# Substitutions at the interface of a minibinder with Tail tubular protein A

A phenylalanine on an arginine-rich helix of Tail tubular protein A marks the site considered here. Both helices of a 66-residue minibinder meet its ring, and the second also reaches neighboring target loops.

Target sequence: MLLLDAVNVILRKIGELPIPSMDETYPTMAIALPELEDQRIQLLTQGWWFNTWWKHKLTPDPQGRINLPKDTLAFYPDSPDLQWDGLGVRDANTGDDRIGKPVEGRLVLSREWDRIPEIAQRVIAHQAALAVYTHEIGPDETAQVIAQELQAYQNELSRMHTRSRPLNTQAKRSFSRWRRSLRT

Starting binder sequence: MSLKERVDAEIRKIAEQMLREYLADNGKDENDDDEDAVAERAESLEILMWAVAGELEDELVERLSQ

A model of the two together, with the target as the first chain:
């Protein structure tokens, strides 16, 4: 699903004319784009098989600090003695950010629209459409129809995510091998 | 073929190998032609392709864009 298609899903739901491209600025973009961005971040922050890495190893910098990628939405250290503070990792008891050793944990990353599975894109688009419709028009029978469509996509996304758990556990063991193979 | 098509083909190859390893480790037959088994493997491959894309796509783009 193109980003243009997602914008036009929203605009069609609220009775606005579709836009022909993303290359020009249309006034109705100001309705759709902020909500799409908010819903994309909200969905991705929950963590799914395509944007979450379990037992991800982070190594300290020369100062002993654990730095996270710029596109980090969440990090959950495996050790209860460690805490993510939104920027890096601290000792949960002392607050010291000089950890000095590798840490492992669950890393959740942001993904651009074109690097998200279509089922997740459809969830984001319909979550945004429901939010925009409710704000612009109100909670009515059409809003209930949008919510039913959304529920169907959410159920499919959740089913695929549940199916992914044993597959991703196996794949994690292989990624270092494949990464090394790609460098040579 | 385009760079994107080449990257997507490599993602698929890697995901297929990972699926074979998963099936072998779980005592499942990769050639089981039962309708439900075929559908399950197709869905598993799709799931793995997105995991591979998320983890390795940038390195694949770099390697194949030489």

All structures are computed, and each substitution's effect is deduced from a model's assessment of the interface rather than measured. Each trial modifies the current lead, the best design so far, and is compared with it. Substitutions always refer to the binder.

## The second helix and the charged margins

Trial 1, E43Y+W50L, alters binder Glu43, which pairs with target Arg159 and Arg163, and binder Trp50, which rests against target Arg115, Ile116 and Pro117. The pair is disfavored by the calculation. The variant cannot be placed reliably on the target, so lost charge pairing and lost aromatic surface both remain possible causes.

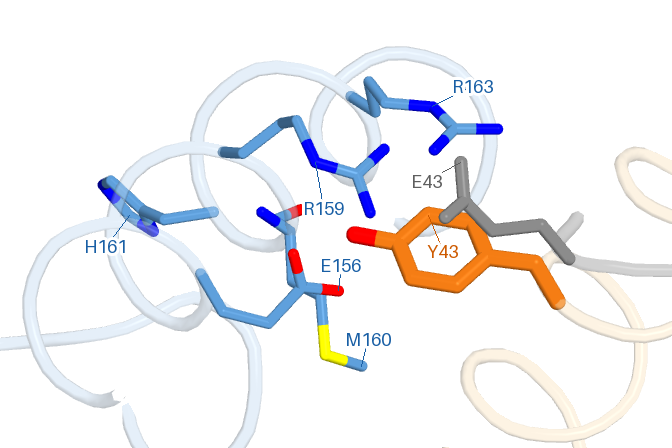
E43Y near target Glu156, Arg159 and Arg163, with the old side chain gray, the new one orange and target residues blue. Throughout, dashed lines are the polar contacts of just the one model drawn; the description keeps to bonds found in a majority of the models.

In trial 2, E59R reverses the charge of a glutamate that forms salt bridges with target Arg179 and Arg183. It is predicted to diminish binding. No dependable arrangement emerges, but repulsion among the arginines is a plausible reason.

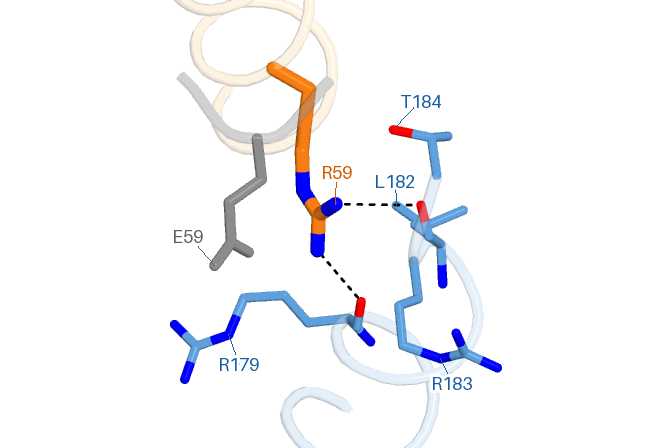
E59R beside target Arg179, Leu182 and Arg183.

Trial 3 applies K4R to a first-helix lysine with no persistent target contact. The prediction is essentially unchanged, and the starting design remains the current lead. The arginine lies near target Arg115, whose like charge offers no attraction.

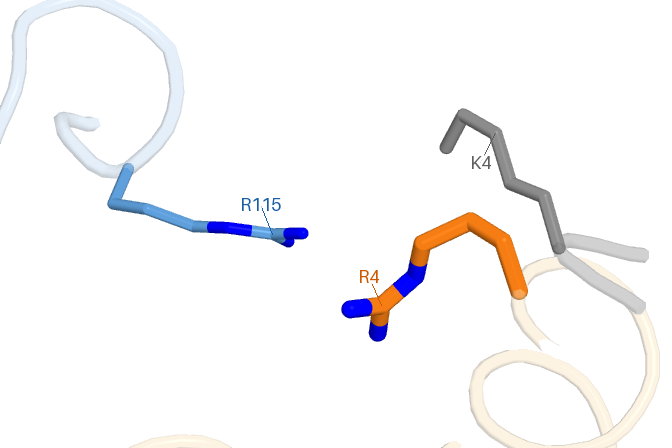
K4R and target Arg115.

Trial 4, I47Y, replaces an isoleucine nestled among target Trp49, Met160, Arg163, Ser164 and Leu167. The calculation disfavors it. The variant's position is uncertain, but a space that suits isoleucine probably cannot hold a long ring with a polar tip.

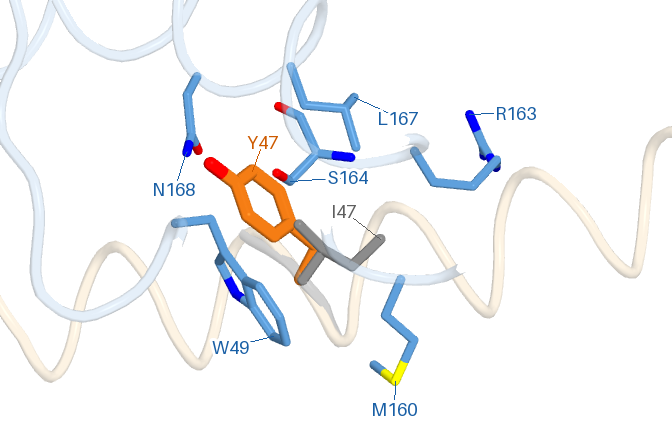
I47Y, superimposed on the earlier design's pose, among target Trp49, Met160, Ser164 and Leu167.

## Around target Phe175 and the Arg115 loop

Trial 5 combines M18F+W50F. Binder Met18 touches target Ala171, Ser174 and Phe175, while binder Trp50 covers the target loop from Arg115 to Pro117. The combination is predicted to boost binding greatly and becomes the current lead. Binder Phe18 meets target Ser174, Phe175 and Trp178, and binder Phe50 preserves the loop contacts. Binder Lys4 and Asp8 also gain salt bridges to target Asp114 and Arg115, respectively. Better aromatic packing is a likely explanation, although neither substitution can be credited alone.

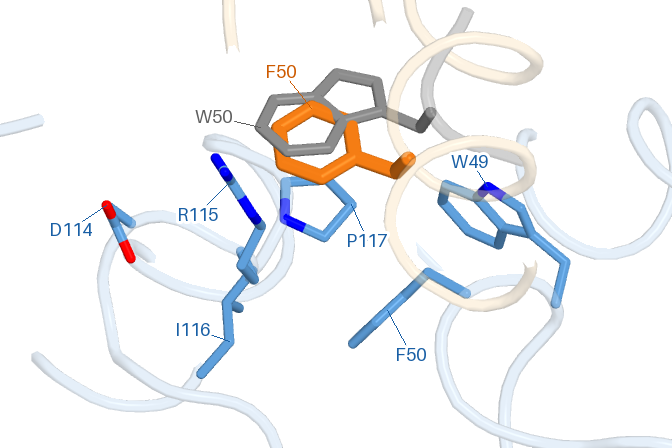
W50F against target Arg115, Ile116 and Pro117.

In trial 6, A51I enlarges an alanine that only grazes target Asn168 and Phe175. The calculation favors the substitution, which is carried forward. Isoleucine settles against both residues and target Trp49, apparently filling space that a methyl group leaves empty, although hydrogen bonds to target Trp49 and Trp53 are lost elsewhere.

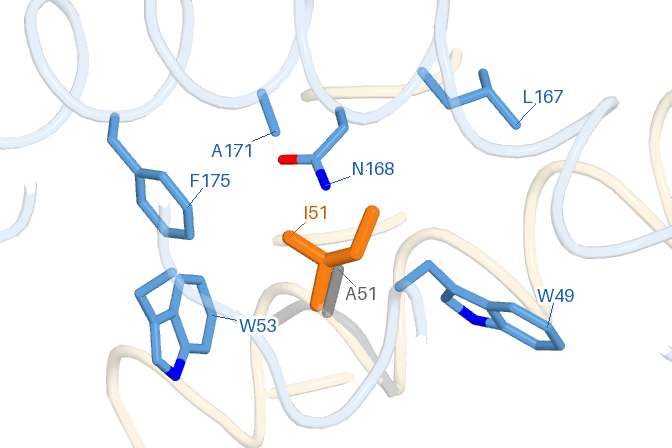
A51I among target Trp49, Asn168 and Phe175.

Trial 7 repeats K4R, now with the lysine paired to target Asp114. Predicted binding stays level, so lysine is retained. Arginine forms the same salt bridge, suggesting that either positive side chain serves.

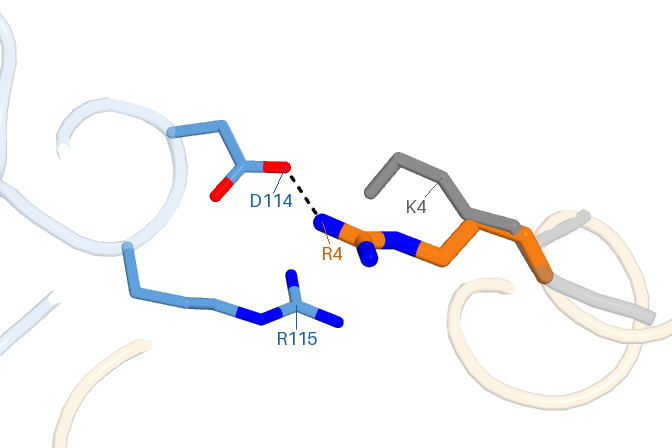
K4R beside target Asp114 and Arg115.

Trial 8, D8T+E55D, changes binder Asp8, the partner of target Arg115, and binder Glu55, which touches target Trp53 and Phe175 and pairs with Arg179. The calculation shows no preference, and the current lead stands. Both salt bridges disappear, while binder Asp55 hydrogen-bonds to target Trp53. Either the bridges contribute little or the new bond offsets their loss.

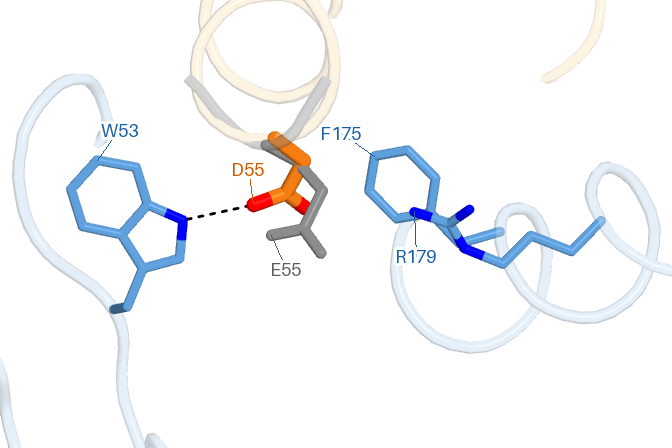
E55D with target Trp53, Phe175 and Arg179.

## The target's helical surface from Pro166 to Arg177

Trial 9 introduces D25E+I51M. Binder Asp25 lies at the fringe of target Gln170 and Arg173, and binder Ile51 contacts target Trp49, Asn168 and Phe175. Binding is predicted to diminish. Binder Glu25 gains a hydrogen bond to target Gln170 and a salt bridge to Arg173, while binder Met51 leaves target Phe175 for Ser164 and Leu167. Losing the branched side chain's fit may outweigh the polar gains, though the two effects are not separated.

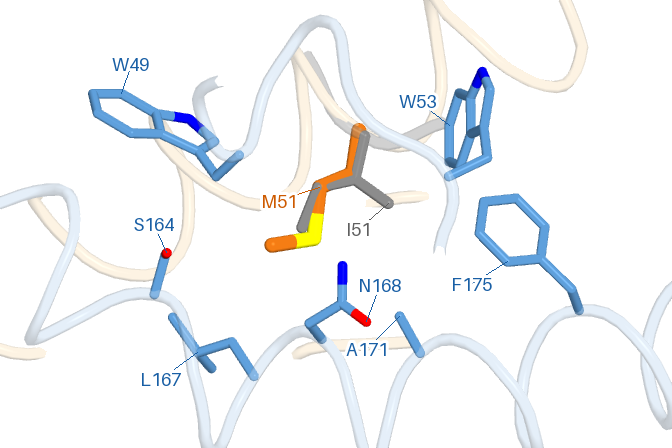
I51M among target Trp49, Ser164, Leu167, Asn168 and Phe175.

In trial 10, E21L+E46K removes binder Glu21, which hydrogen-bonds to target Ser174 and pairs with Arg177, and binder Glu46, which skims target Met160. The variant is disfavored by the calculation. The leucine scarcely reaches the target, and the lysine finds no lasting partner. The lost polar contacts are a likely cause, but added positive charge near an arginine-rich surface could contribute.

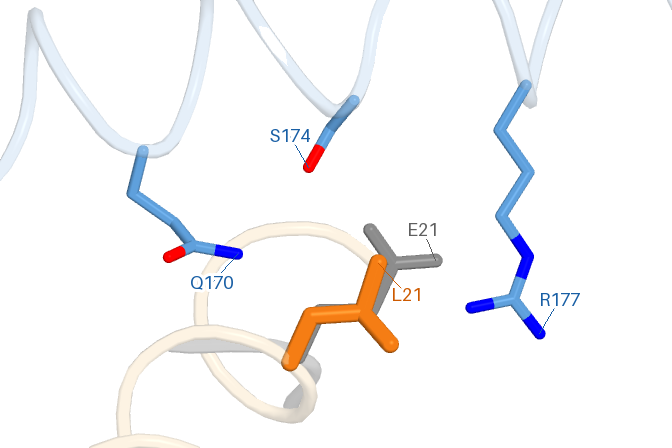
E21L facing target Gln170, Ser174 and Arg177.

Trial 11, Y22M+I51Q, replaces the tyrosine lying over target Pro166, Leu167 and Gln170, together with the isoleucine beside target Trp49, Asn168 and Phe175. The calculation strongly disfavors the pair. Methionine abandons target Pro166 and Leu167, and glutamine keeps only target Phe175. Reduced nonpolar packing and partial burial of an amide may both be costly.

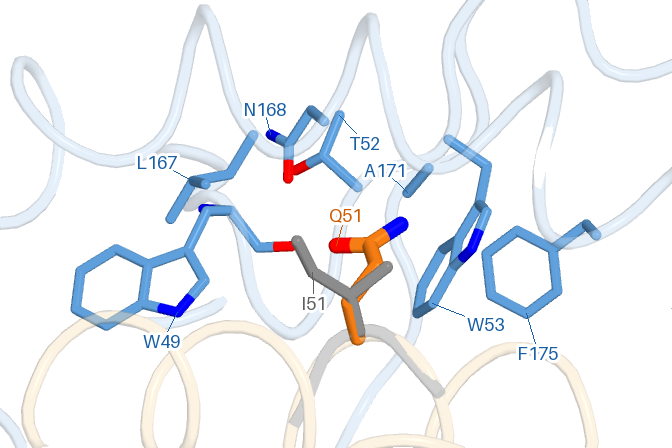
I51Q near target Trp49, Asn168 and Phe175.

## The target loops bearing Trp53 and Arg111

Trial 12 makes K4R+G54L, changing the lysine paired with target Asp114 and a glycine whose only contact is a backbone hydrogen bond to target Arg111. This is predicted to boost binding, and both substitutions enter the current lead. Binder Arg4 keeps the salt bridge, Leu54 lies against target Asn51, Thr52, Trp53 and Arg111, and binder Glu57 gains a salt bridge to target Arg111. Because K4R alone is neutral in the same background, leucine probably supplies the gain, adding surface and suiting a helix better than glycine.

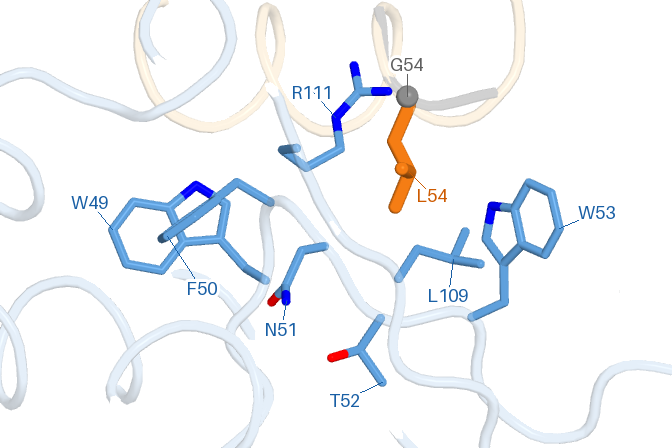
G54L against target Asn51, Thr52, Trp53 and Arg111.

In trial 13, A53E replaces an alanine in marginal contact with target Arg111. The computed result hardly moves, and alanine stays. Glutamate pairs with target Arg111 and Arg115, but other contacts with target Asp114 and Arg115 lapse, perhaps canceling the benefit.

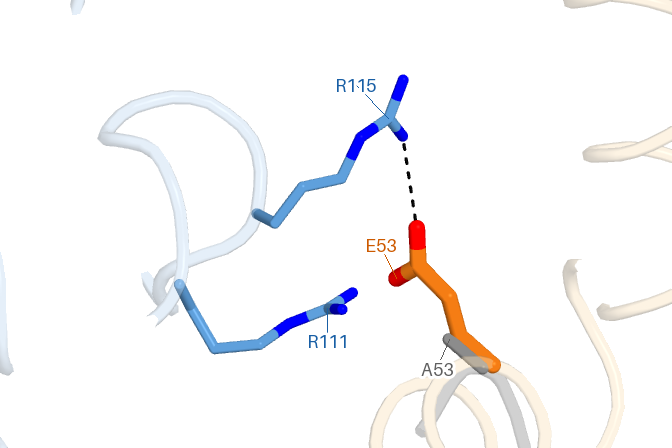
A53E with target Arg111 and Arg115.

Trial 14, L54D, puts a charge in place of the leucine adjoining target Asn51 through Trp53 and Arg111. It is predicted to diminish binding sharply. Aspartate pairs with target Arg111 but loses the packing, and binder Arg4 and Asp8 lose their salt bridges. An ion pair seems a poor replacement for nonpolar bulk here.

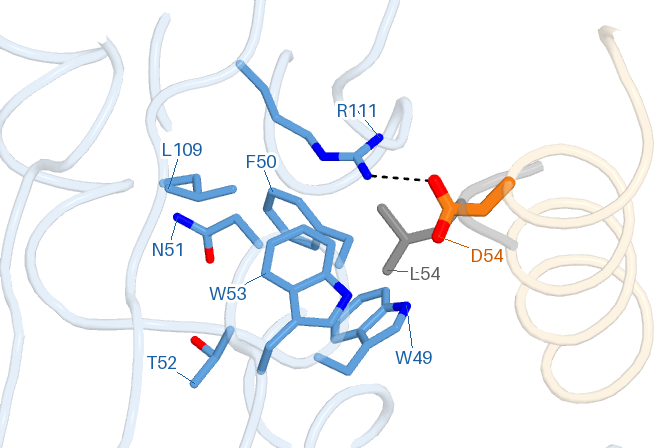
L54D near target Asn51, Trp53 and Arg111.

Trial 15 exchanges the same loop-facing leucine for a ring, L54F. The calculation rates the two about equally, leaving leucine in place. Phenylalanine keeps leucine's partners and adds target Phe50 and Leu109, while binder Arg4 and Asp8 again lose their salt bridges. The site appears to accept either large hydrophobic residue.

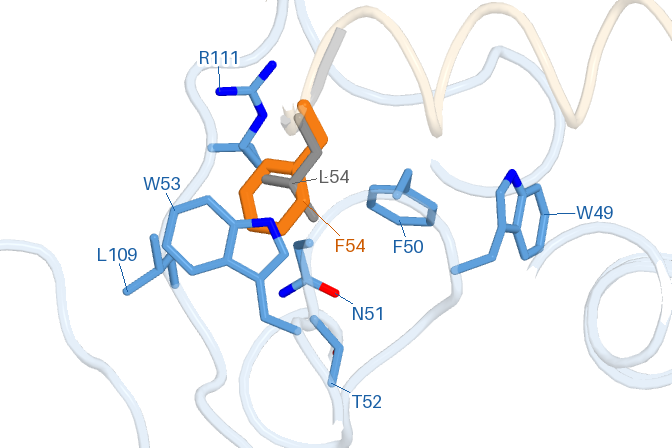
L54F among target Phe50, Trp53, Leu109 and Arg111.

With L54Q, trial 16 offers those target loops a neutral amide instead of leucine. The calculation disfavors it. Glutamine hydrogen-bonds to the backbone of target Thr52 and touches Trp53, but no longer engages target Asn51 or Arg111. This again suggests a preference for hydrophobic coverage.

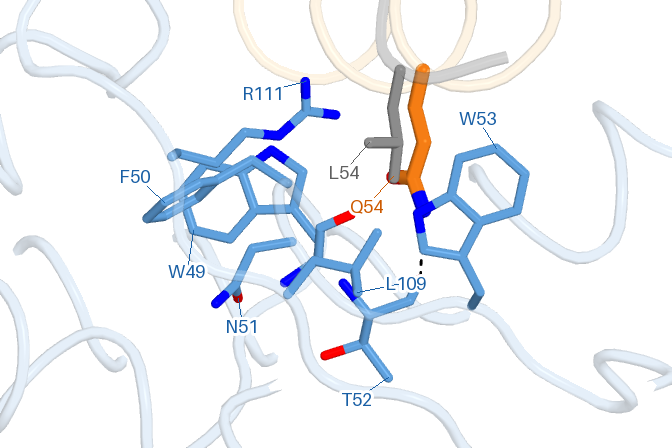
L54Q beside target Thr52, Trp53 and Arg111.

## The patches at target Leu167 and Asp114

Trial 17, I47W+L48I, alters the isoleucine enclosed by target Trp49, Met160 and Leu167, and the adjacent leucine, which also touches target Leu167. The pair is heavily disfavored by the calculation. No trustworthy complex is available to explain this, but crowding by a large ring at binder position 47 would agree with the I47Y result.

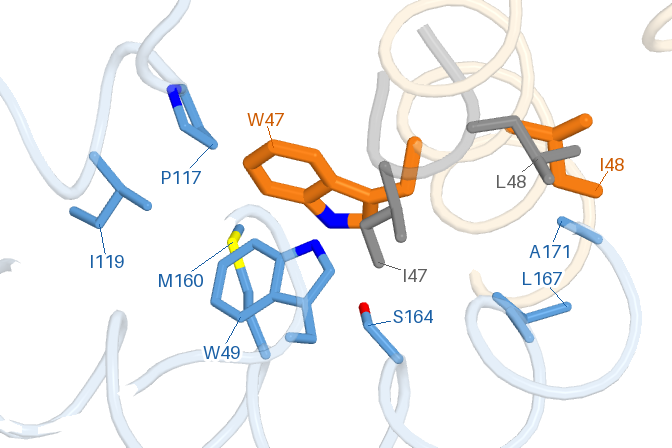
I47W+L48I with target Trp49, Met160, Ser164 and Leu167.

Trial 18, R4D+D8E, changes the binder's salt-bridge partners for target Asp114 and Arg115. Predicted binding is much the same, and the current lead is kept. Neither new side chain holds a stable contact, which suggests that these peripheral bridges are dispensable.

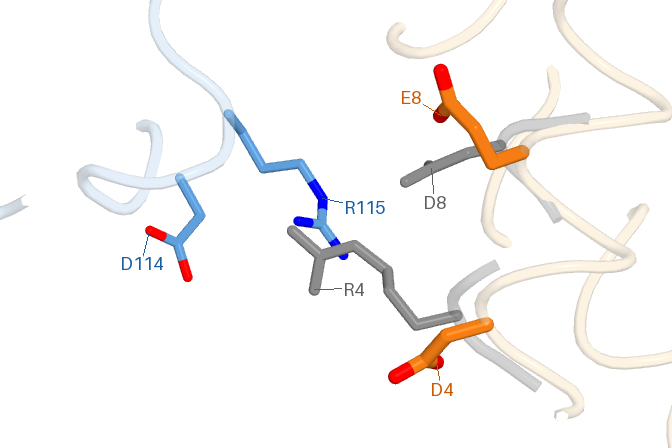
R4D+D8E near target Asp114 and Arg115.

## The interface as a whole

The best design comes from trial 12 and carries K4R+M18F+W50F+A51I+G54L. The calculation strongly favors it over the starting binder and models its interface with confidence.

Final binder sequence: MSLRERVDAEIRKIAEQFLREYLADNGKDENDDDEDAVAERAESLEILMFIVALELEDELVERLSQ

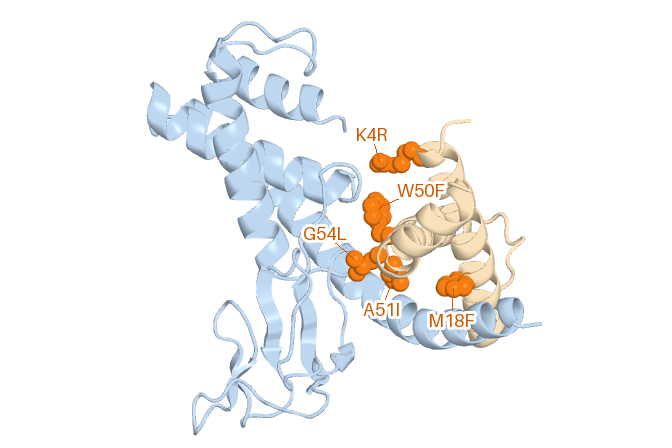
The final complex, with the target pale blue, the binder pale orange and side chains that differ from the start as orange spheres.

The predictions favor a hydrophobic core matched in size to each part of the target. Isoleucine suits binder position 47, between target Trp49 and Leu167, and binder position 51, beside target Asn168 and Phe175. Leucine or phenylalanine at binder position 54 covers the target's Trp53 loop. Phenylalanines at binder positions 18 and 50 are favored as a pair, facing target Trp178 and Pro117, respectively.

Around this core, the predictions support keeping binder Glu59 and, on the weaker evidence of paired substitutions, Glu21, Tyr22 and Glu43. Binder positions 4, 8, 53 and 55 tolerate the changes tried, and extra salt bridges bring no evident predicted gain. The calculations argue against large rings at binder position 47, polar side chains at 54, a positive charge at 59, and probably flexible or polar replacements at 51.